# Round by Round: An Antibody Fv Against a DUF1214 Domain-Containing Protein

The target is a DUF1214 domain-containing protein from Pseudomonadota.

Target sequence: MTDDPATQYLMALADNNGNLLEAGKLYKLDVPAQMPVKQFWALTVYDRATNAFIYSDSNRTTLSSYDLDSMKKNADGSVTLYVGPKAPEGLASNWIPTEGRRPLPAMRLYGPTEALNNKTFKLPDFQLA

Starting antibody, heavy then light, each chain numbered sequentially: VH: QVQLVQSGAEVKKPGSSVKVSCKASGYTFRSHMLHWVRQAPGQGLEWMGVINTRTGYTDYNQRFKGRVTITADESTSTAYMELSSLRSEDTAVYYCARDNRFLSGLDYWGQGTLVTVSS VL: DIVMTQTPLSLSVTPGQPASISCRSSRSVVDFDLGTLLHWYLQKPGQSPQLLIYKVSNRHIGVPDRFSGSGSGTDFTLKISRVEAEDVGVYYCSQSLEFPFTFGQGTKLEIK

Predicted structure:
């Protein structure tokens, strides 16, 4: 009956200029204040070579809407998330470490709303920070 | 500690409506979704619906055919479930329950509210 | 909807003996990142349900280690290694992969 998945994954291979995401670079993603989820969103960063988690001293592989109250927020209520080998100064709360690996980020959307299902919502692309 | 305290028992006539409250304390209200689950006498558990307390989004079990409305008031840390067009089959204990985040179950439950629908 | 089926529906156990309850889902309850979204609740007489085990095998805070869960795919088991009088009640399995969340019929555990 329901053909709409309970969860959707938005994978990123390239940045906003069409360049493949590279090891050692710092990328940012602007996450809008209103995401098309009934439940939650979660950004997870895998190792592109293995599709496995990247382990680090912090063990942070994921940042989610559950972390919003501990993140630095932009004035419009959006958050900027960072993916790279080092956190930007003062932004460790918004950062997922890559440990020098080539990242494969996935934005996971639990309980997608109609805006996602009919493709009227588009998540911004990753950008070099 | 986490507490979910519900309003008291109600006796209702068929065709009327009931609104049950669930006051949350001991945690940040908007950081967990709240669910409603009912249990008819001697029966199992039936999921009714959920509210995302951060965003206001709701989802409902289609078994209730639009008779359920779930709302929340962050200023009072209180969720409400309203069931309309009551029938005798709606006689049950109604629970609110806190989402354990990341789809990890319902970790704290209210004490339950008995709603009796009698003709 | 995902149908959850429990067996047995009733269980009478001598104190100190083990107990085992099975739960089968009509479809897989696995999420790629979150794992297997199968949970167990205990409803003691006159009380609200309480979370016992989440995601197959993780004990909720305060749950004694005599409770354990196992399983994969669509077949799951809750075990109590040595049943105590305080374990009396109705046990429910449940899935949280998709709405509506669904529960098994319940297994009533009694002491004989």
């Amino acid at each position: 009956m329901t053909d709409d998945p309970a969860t959707q994954y938005l994978m990123a291979l390239a940045d906003n200029n069409g360049n493949l995401l590279e090891a050692g670079k710092l990328y940012k993603l602007d996450v809008p204040a209103q995401m098309p989820v009934k439940q939650f969103w979660a950004l997870t960063v895998y190792d592109r070579a293995t599709n496995a988690f990247i382990y680090s001293d912090s063990n942070r592989t994921t940042l989610s809407s559950y972390d919003l109250d501990s993140m630095k927020k932009n004035a419009d209520g959006s958050v900027t998330l960072y993916v790279g080998p080092k956190a930007p100064e003062g932004l460790a709360s918004n950062w997922i470490p890559t440990e020098g690996r080539r990242p494969l980020p996935a934005m996971r959307l639990y309980g997608p709303t109609e805006a996602l299902n009919n493709k009227t919502f588009k998540l911004p692309d990753f950008q070099l920070a | 500690q986490v507490q979910l305290v519900q309003s008291g028992a109600e006796v209702k006539k068929p065709g009327s409506s009931v609104k049950v409250s669930c006051k949350a304390s001991g945690y940040t209200f908007r950081s967990h979704m709240l669910h409603w689950v009912r249990q008819a006498p001697g029966q199992g558990l039936e999921w009714m619906g959920v509210i995302n307390t951060r965003t206001g989004y709701t989802d409902y079990n289609q078994r209730f055919k639009g008779r359920v409305t779930i709302t929340a008031d962050e200023s009072t840390s209180t969720a409400y479930m309203e069931l309309s067009s009551l029938r005798s089959e709606d006689t049950a204990v109604y629970y609110c329950a806190r989402d354990n985040r990341f789809l990890s179950g319902l970790d704290y439950w209210g004490q339950g509210t008995l709603v009796t629908v009698s003709s | 909807d995902i149908v959850m089926t429990q067996t047995p529906l009733s269980l009478s156990v001598t104190p100190g003996q083990p107990a085992s309850i099975s739960c089968r889902s009509s479809r897989s309850v696995v999420d790629f990142d979150l794992g297997t979204l199968l949970h167990w609740y205990l409803q003691k007489p006159g009380q609200s349900p309480q979370l016992l085990i989440y995601k197959v095998s993780n004990r909720h805070i305060g749950v004694p280690d005599r409770f354990s869960g196992s399983g994969s795919g669509t077949d799951f088991t809750l075990k109590i290694s040595r049943v105590e009088a305080e374990d009396v009640g109705v046990y429910y399995c449940s899935q949280s992969l998709e709405f509506p969340f669904t529960f098994g019929q319940g297994t009533k555990l009694e002491i004989k």

Every structure here is a computed model, and every effect on binding is a computational call, based on how a structure prediction model scores the interface; nothing is measured.

1. Round one is light L34I, in CDR-L1. The leucine packs against the target's Y110. Taken on its own, L34I appears to disfavor binding, by a plain margin in the prediction, so the starting design stays the current lead. The modelled isoleucine still reaches Y110 and adds the target's F40. Nearby, light D33 gains a hydrogen bond to the target's T44 but loses its packing on Y9. Both side chains are greasy and equal in size, and these contacts don't really explain the drop.

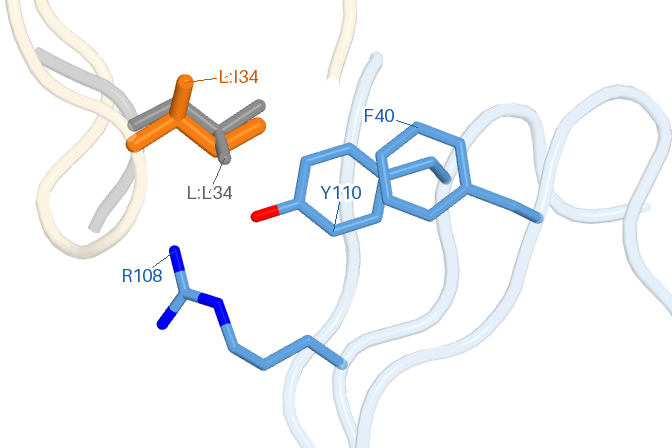
Close-up of light L34I, old side chain gray and new one orange, with the target's F40, R108 and Y110 in blue. The close-ups each come from a single predicted structure, whose polar contacts are dashed; the text goes by what most predictions agree on, which may be fewer bonds.

2. Next, heavy R54F, in CDR-H2. The arginine lies along the target's L68. With R54F in place, the binder plausibly binds the target much worse, and the lead is unchanged. The model can't settle on a reliable arrangement for this variant, so there are no new contacts to read. One inference is about charge: the target's acidic D69 sits right beside L68, and phenylalanine gives up arginine's positive charge.

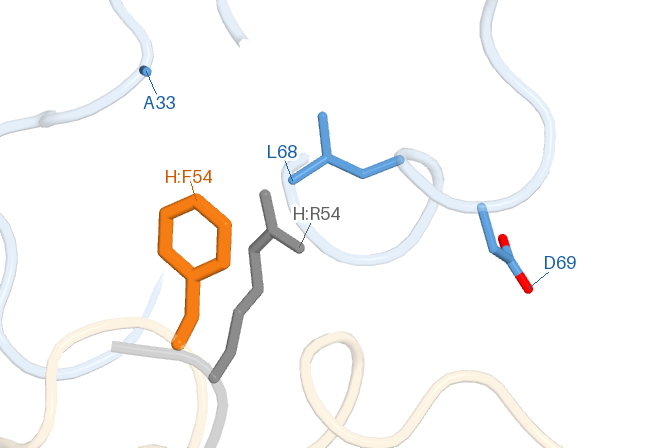
Close-up of heavy R54F with the target's A33, L68 and D69.

3. Round three makes three mutations together: heavy S31Y in CDR-H1, heavy R54H in CDR-H2 and light E98Q in CDR-L3. In the lead, S31 only grazes the target's Y66, R54 packs against L68, and E98 just reaches A6. The complex with this triple variant is predicted to bind far less tightly than the current lead, which stands. Again the modelled pose is too uncertain to read. Histidine carries much less positive charge than arginine, which may hurt near D69, but the three changes can't be separated.

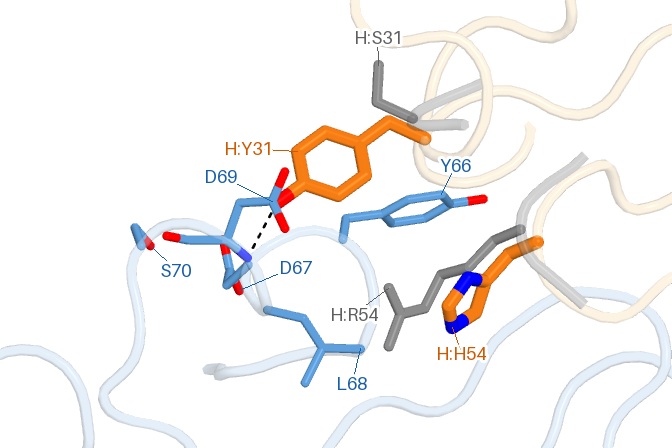
Close-up of heavy S31Y and R54H with the target's Y66, D67, L68, D69 and S70.

4. Back to light position 34, now L34Y. The leucine, remember, packs against the target's Y110. Basically, L34Y pushes predicted binding nowhere much: it comes out about level, and the lead keeps its leucine. The tyrosine touches the target's F40, R108 and Y110 and hydrogen-bonds to R108. Meanwhile heavy F102 loses its contact with S64, and light D33 loses its packing on Y9. Perhaps the gains from a larger, polar-tipped ring are offset by those losses.

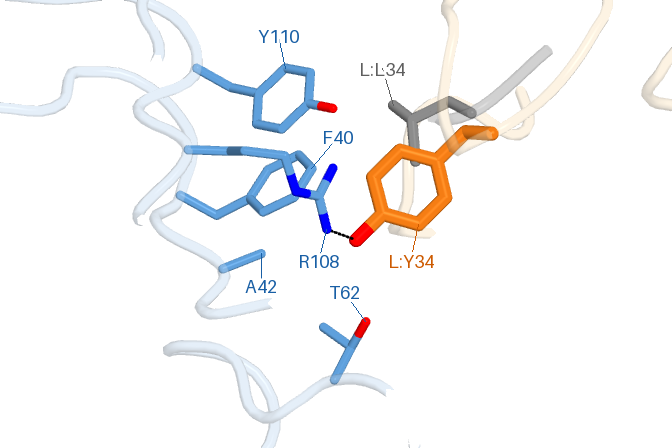
Close-up of light L34Y with the target's F40, A42, T62, R108 and Y110.

5. Round five is heavy D107A, at the far end of CDR-H3. The aspartate has no steady contact with the target. Under D107A, the modelled affinity hardly moves, and the mutation is not carried forward. The alanine has no steady contact either. Removing a charge that isn't engaging the target would be expected to matter little, and that fits.

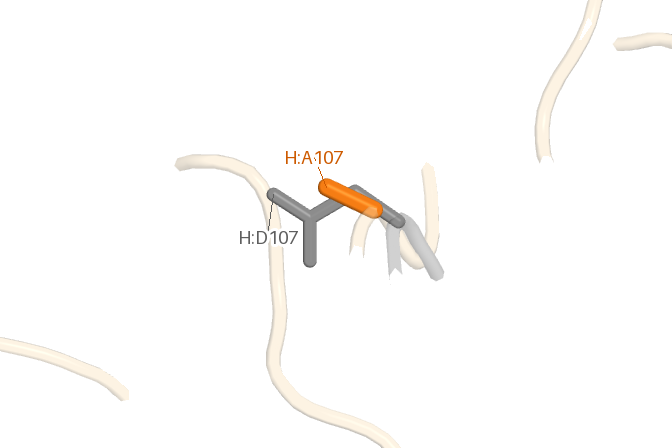
Close-up of heavy D107A, with no target residue close enough to be drawn.

6. Now heavy F102V, in the middle of CDR-H3. The phenylalanine packs against three target residues: F40, S64 and Y66. Here F102V is predicted to lower binding sharply, so F102 stays in the lead. No dependable pose comes back, so we can't see what valine does. A likely reason is size: valine is smaller and has no aromatic ring to set against F40 and Y66.

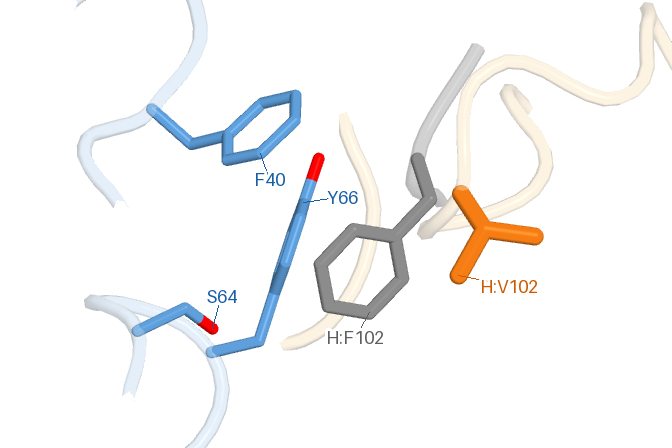
Close-up of heavy F102V with the target's F40, S64 and Y66.

7. Same position, other direction: heavy F102W. The residue being replaced still covers the target's F40, S64 and Y66. Taken on its own, F102W appears to favor binding, a plain predicted gain, and it becomes part of the current lead. The tryptophan keeps all three contacts and adds A42, while its own backbone hydrogen-bonds to Y66. The inference is that a larger aromatic surface suits this mostly greasy, aromatic patch.

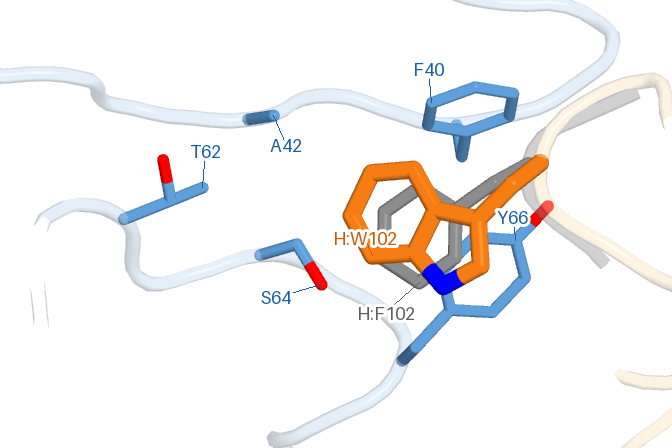
Close-up of heavy F102W with the target's F40, A42, T62, S64 and Y66.

8. Round eight is heavy Y57H, in CDR-H2. In the current lead the tyrosine packs against the target's K38 and T113. With Y57H in place, the binder plausibly binds the target better, by a plain margin, and the mutation joins F102W in the lead. Yet the histidine holds only K38 and gives up T113. So the contact list shows a loss where the prediction shows a gain, and it doesn't tell us why.

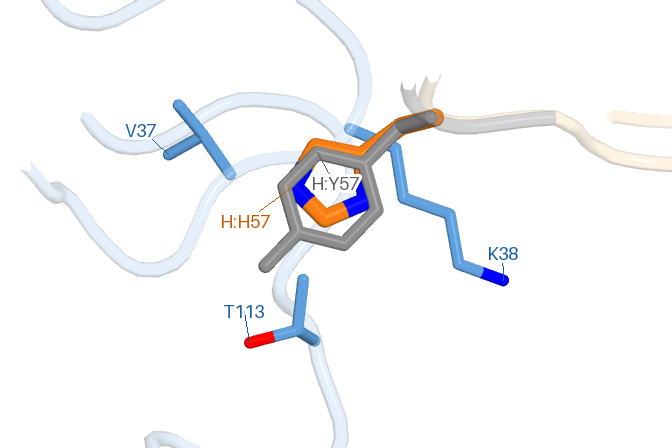
Close-up of heavy Y57H with the target's V37, K38 and T113.

9. Three light-chain mutations arrive together: V29I and L34I in CDR-L1, and F99W in CDR-L3. V29 has no steady target contact, L34 packs against Y110, and F99 packs against Q39. The complex with this triple variant is predicted to bind more tightly than the current lead, again plainly, and all three are carried forward. I29 still touches nothing steadily and I34 stays on Y110, while W99 keeps Q39 and adds K38. Around them, light D33 gains a hydrogen bond to Y9, but light D31 loses one there, light F32 leaves Y9, and heavy D59 no longer packs on K38. The broader tryptophan may help, but nothing here isolates it, and L34I did poorly alone in the starting design.

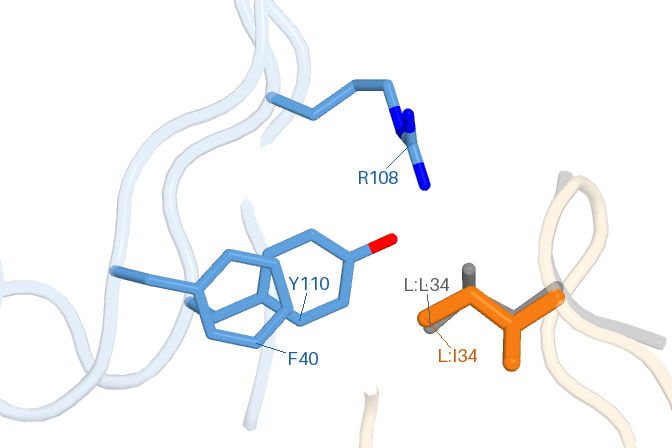
Close-up of light L34I, one of the three mutations, with the target's F40, R108 and Y110.

10. Round ten is light I34Y, so tyrosine gets a second try, in a changed background. The isoleucine packs against the target's Y110. Basically, I34Y pushes predicted binding downward, and a long way; the lead keeps I34. The tyrosine makes the same contacts as before, with F40, Y110 and R108, including the hydrogen bond to R108. This time, though, heavy W102 loses A42 and its backbone hydrogen bond to Y66, and light D33 loses its packing on Y9. Two bulky rings may fit poorly together here.

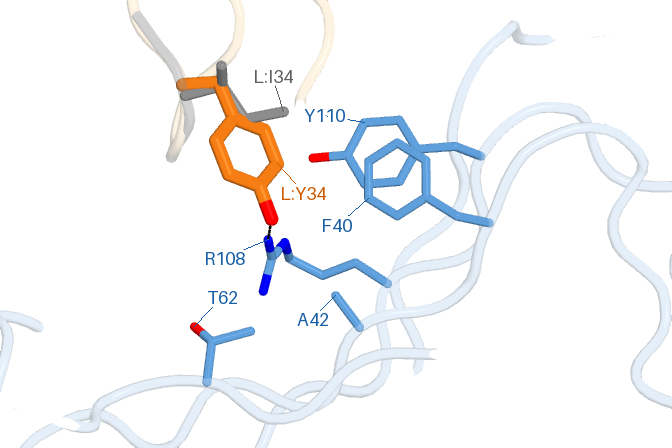
Close-up of light I34Y with the target's F40, A42, T62, R108 and Y110.

11. Now heavy T58Q, in CDR-H2. The threonine sits at the fringe, just brushing the target's K38. Under T58Q, the modelled affinity stays about where it is, and the lead keeps its threonine. The glutamine finds no steady contact. With so little touching before or after, a flat result is unsurprising.

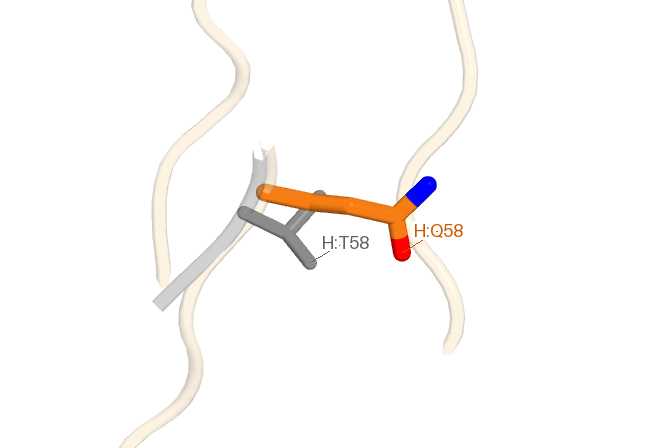
Close-up of heavy T58Q, with no target residue close enough to be drawn.

12. Another triple: heavy N52L in CDR-H2, with light L97M and E98R in CDR-L3. The side chain of N52 hydrogen-bonds to the target's backbone at K38 and Q39, while L97 and E98 each just reach A6. Here the set is predicted to lower binding sharply, and none of it is kept. The pose is too unsure to interpret. Leucine can't make asparagine's hydrogen bonds, which is a fair suspicion, but E98R also reverses a charge, and the trio can't be untangled.

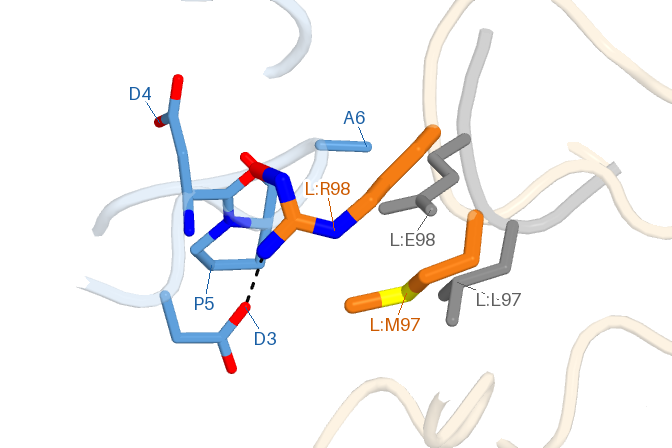
Close-up of light L97M and E98R with the target's D3, D4, P5 and A6.

13. Round thirteen is heavy L103I, in CDR-H3, beside W102. The leucine packs against the target's F40 and Y110. Taken on its own, L103I appears to disfavor binding strongly, and L103 remains in the lead. The model offers no trustworthy arrangement to inspect. Size and greasiness are essentially unchanged, so the only plain difference is where the side chain branches; whether that is the cause stays open.

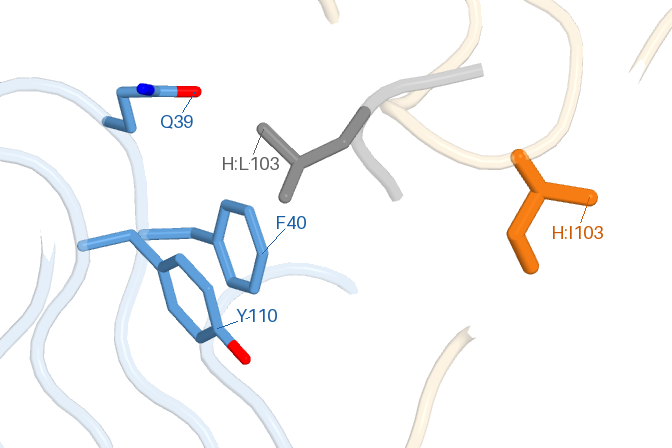
Close-up of heavy L103I, laid onto the earlier design's pose, with the target's Q39, F40 and Y110.

14. Back to heavy 52, alone this time: N52K. The asparagine holds the target's backbone at K38 and Q39. With N52K in place, the binder plausibly binds the target much worse, and the lead is unchanged. Curiously, the lysine keeps those hydrogen bonds and adds packing on Q39. But heavy M33 loses Q39, heavy H57 loses K38, and light F32 trades Y46 for Y9, where light D31 and the backbone of D33 also gain hydrogen bonds. A longer, positively charged side chain beside the target's own lysine is a plausible problem.

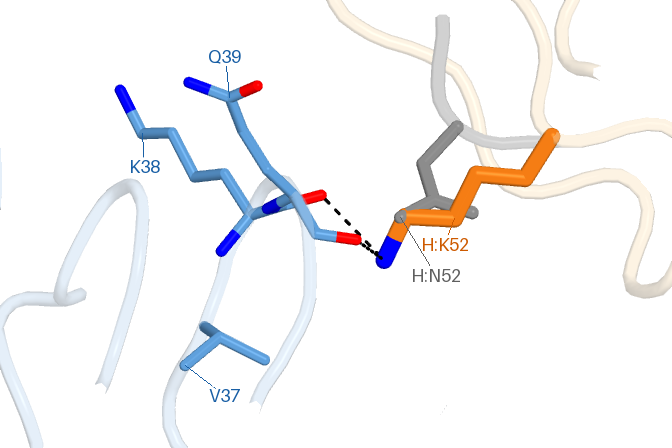
Close-up of heavy N52K with the target's V37, K38 and Q39.

15. Next, heavy D59K, in CDR-H2. The aspartate forms a salt bridge with the target's K38. The complex with D59K is predicted to bind far less tightly than the current lead, and D59 stays. The new lysine finds a salt bridge with the target's D4, but now sits near K38 with the same charge. On the light chain, D31 loses packing on Y110, F32 on Y46 and D33 on Y9, while E98 comes close to the like-charged D3. Swapping attraction for repulsion at K38 is the likely reason.

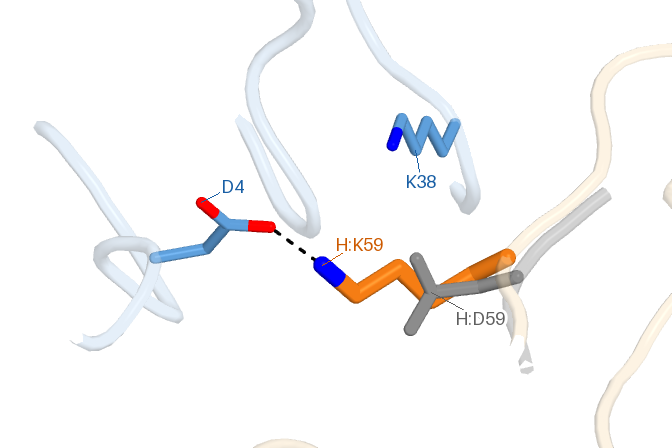
Close-up of heavy D59K with the target's D4 and K38.

16. Round sixteen is light F32Y, in CDR-L1. The phenylalanine packs against the target's Y46. Basically, F32Y pushes predicted binding nowhere much, and the lead keeps F32. The tyrosine packs on Y46 just the same. The aromatic ring is preserved, and the added hydroxyl makes no recorded contact, which fits a level result.

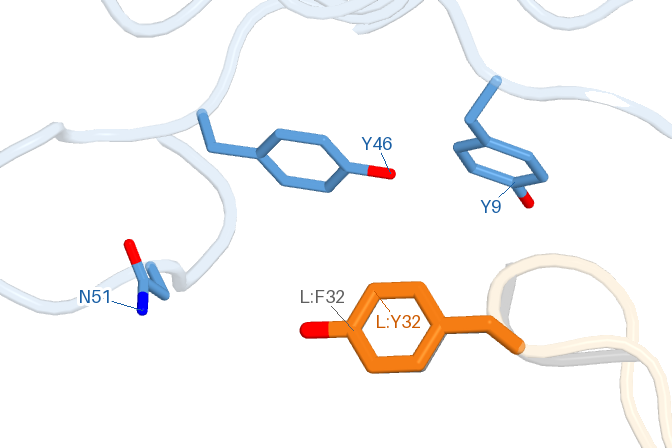
Close-up of light F32Y with the target's Y9, Y46 and N51.

17. Last, heavy D59V. Once more, the aspartate being replaced is salt-bridged to the target's K38. Under D59V, the modelled affinity moves downward, plainly, and the mutation is left out. The valine still packs against K38, but it has no charge to pair with the lysine, and that is the likely cost.

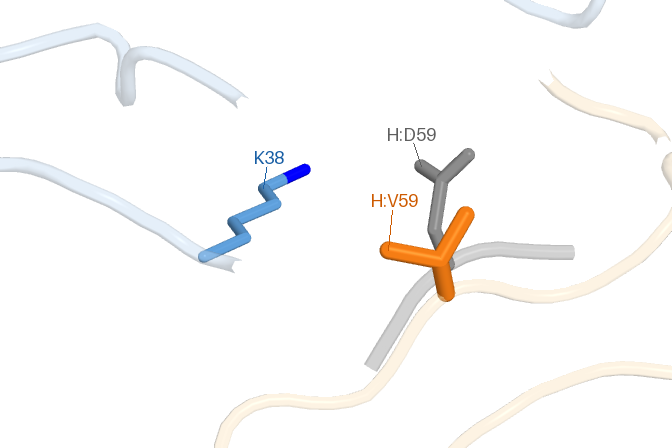
Close-up of heavy D59V with the target's K38.

So the overall best is the lead from round nine: the starting antibody plus heavy Y57H and F102W, and light V29I, L34I and F99W. It is predicted to bind far better than the start.

Final antibody, heavy then light: VH: QVQLVQSGAEVKKPGSSVKVSCKASGYTFRSHMLHWVRQAPGQGLEWMGVINTRTGHTDYNQRFKGRVTITADESTSTAYMELSSLRSEDTAVYYCARDNRWLSGLDYWGQGTLVTVSS VL: DIVMTQTPLSLSVTPGQPASISCRSSRSIVDFDIGTLLHWYLQKPGQSPQLLIYKVSNRHIGVPDRFSGSGSGTDFTLKISRVEAEDVGVYYCSQSLEWPFTFGQGTKLEIK

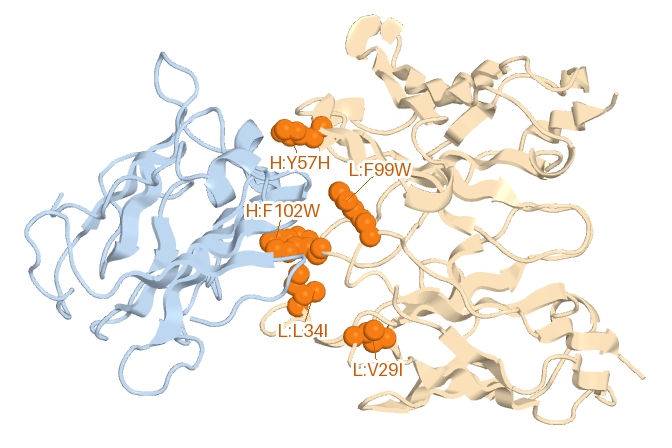
The whole final complex, target pale blue and binder pale orange, with the side chains that differ from the start as orange spheres.

What does this target want, as far as the predictions go? At its center, around F40, A42, S64 and Y66, they favor a large aromatic at heavy 102, tryptophan over phenylalanine, with valine far behind. Next door, heavy 103 wants leucine; even isoleucine fares badly. Around K38, they favor an acid at heavy 59, asparagine at heavy 52 to hold the backbone, and histidine over tyrosine at heavy 57. Avoid adding positive charge here. Near L68 and D69, keep arginine at heavy 54: phenylalanine does badly, and histidine does too, though only in company. Heavy R30, salt-bridged to D69, and heavy R101, hydrogen-bonded to the backbone of Y66, look useful but are never varied.

On the light chain, D33 pairs with the target's R108 and hydrogen-bonds to Y9 and Y46, so its acid looks worth keeping, though it too goes untested. Light 32 accepts phenylalanine or tyrosine. Light 34 depends on its surroundings: tyrosine is tolerated beside heavy F102 but not in the later lead with W102, and isoleucine helps, if it helps at all, only in company. Tryptophan at light 99 is promising but unproven alone. Heavy 58 and 107, with little or no contact, offer little to gain from the changes tried.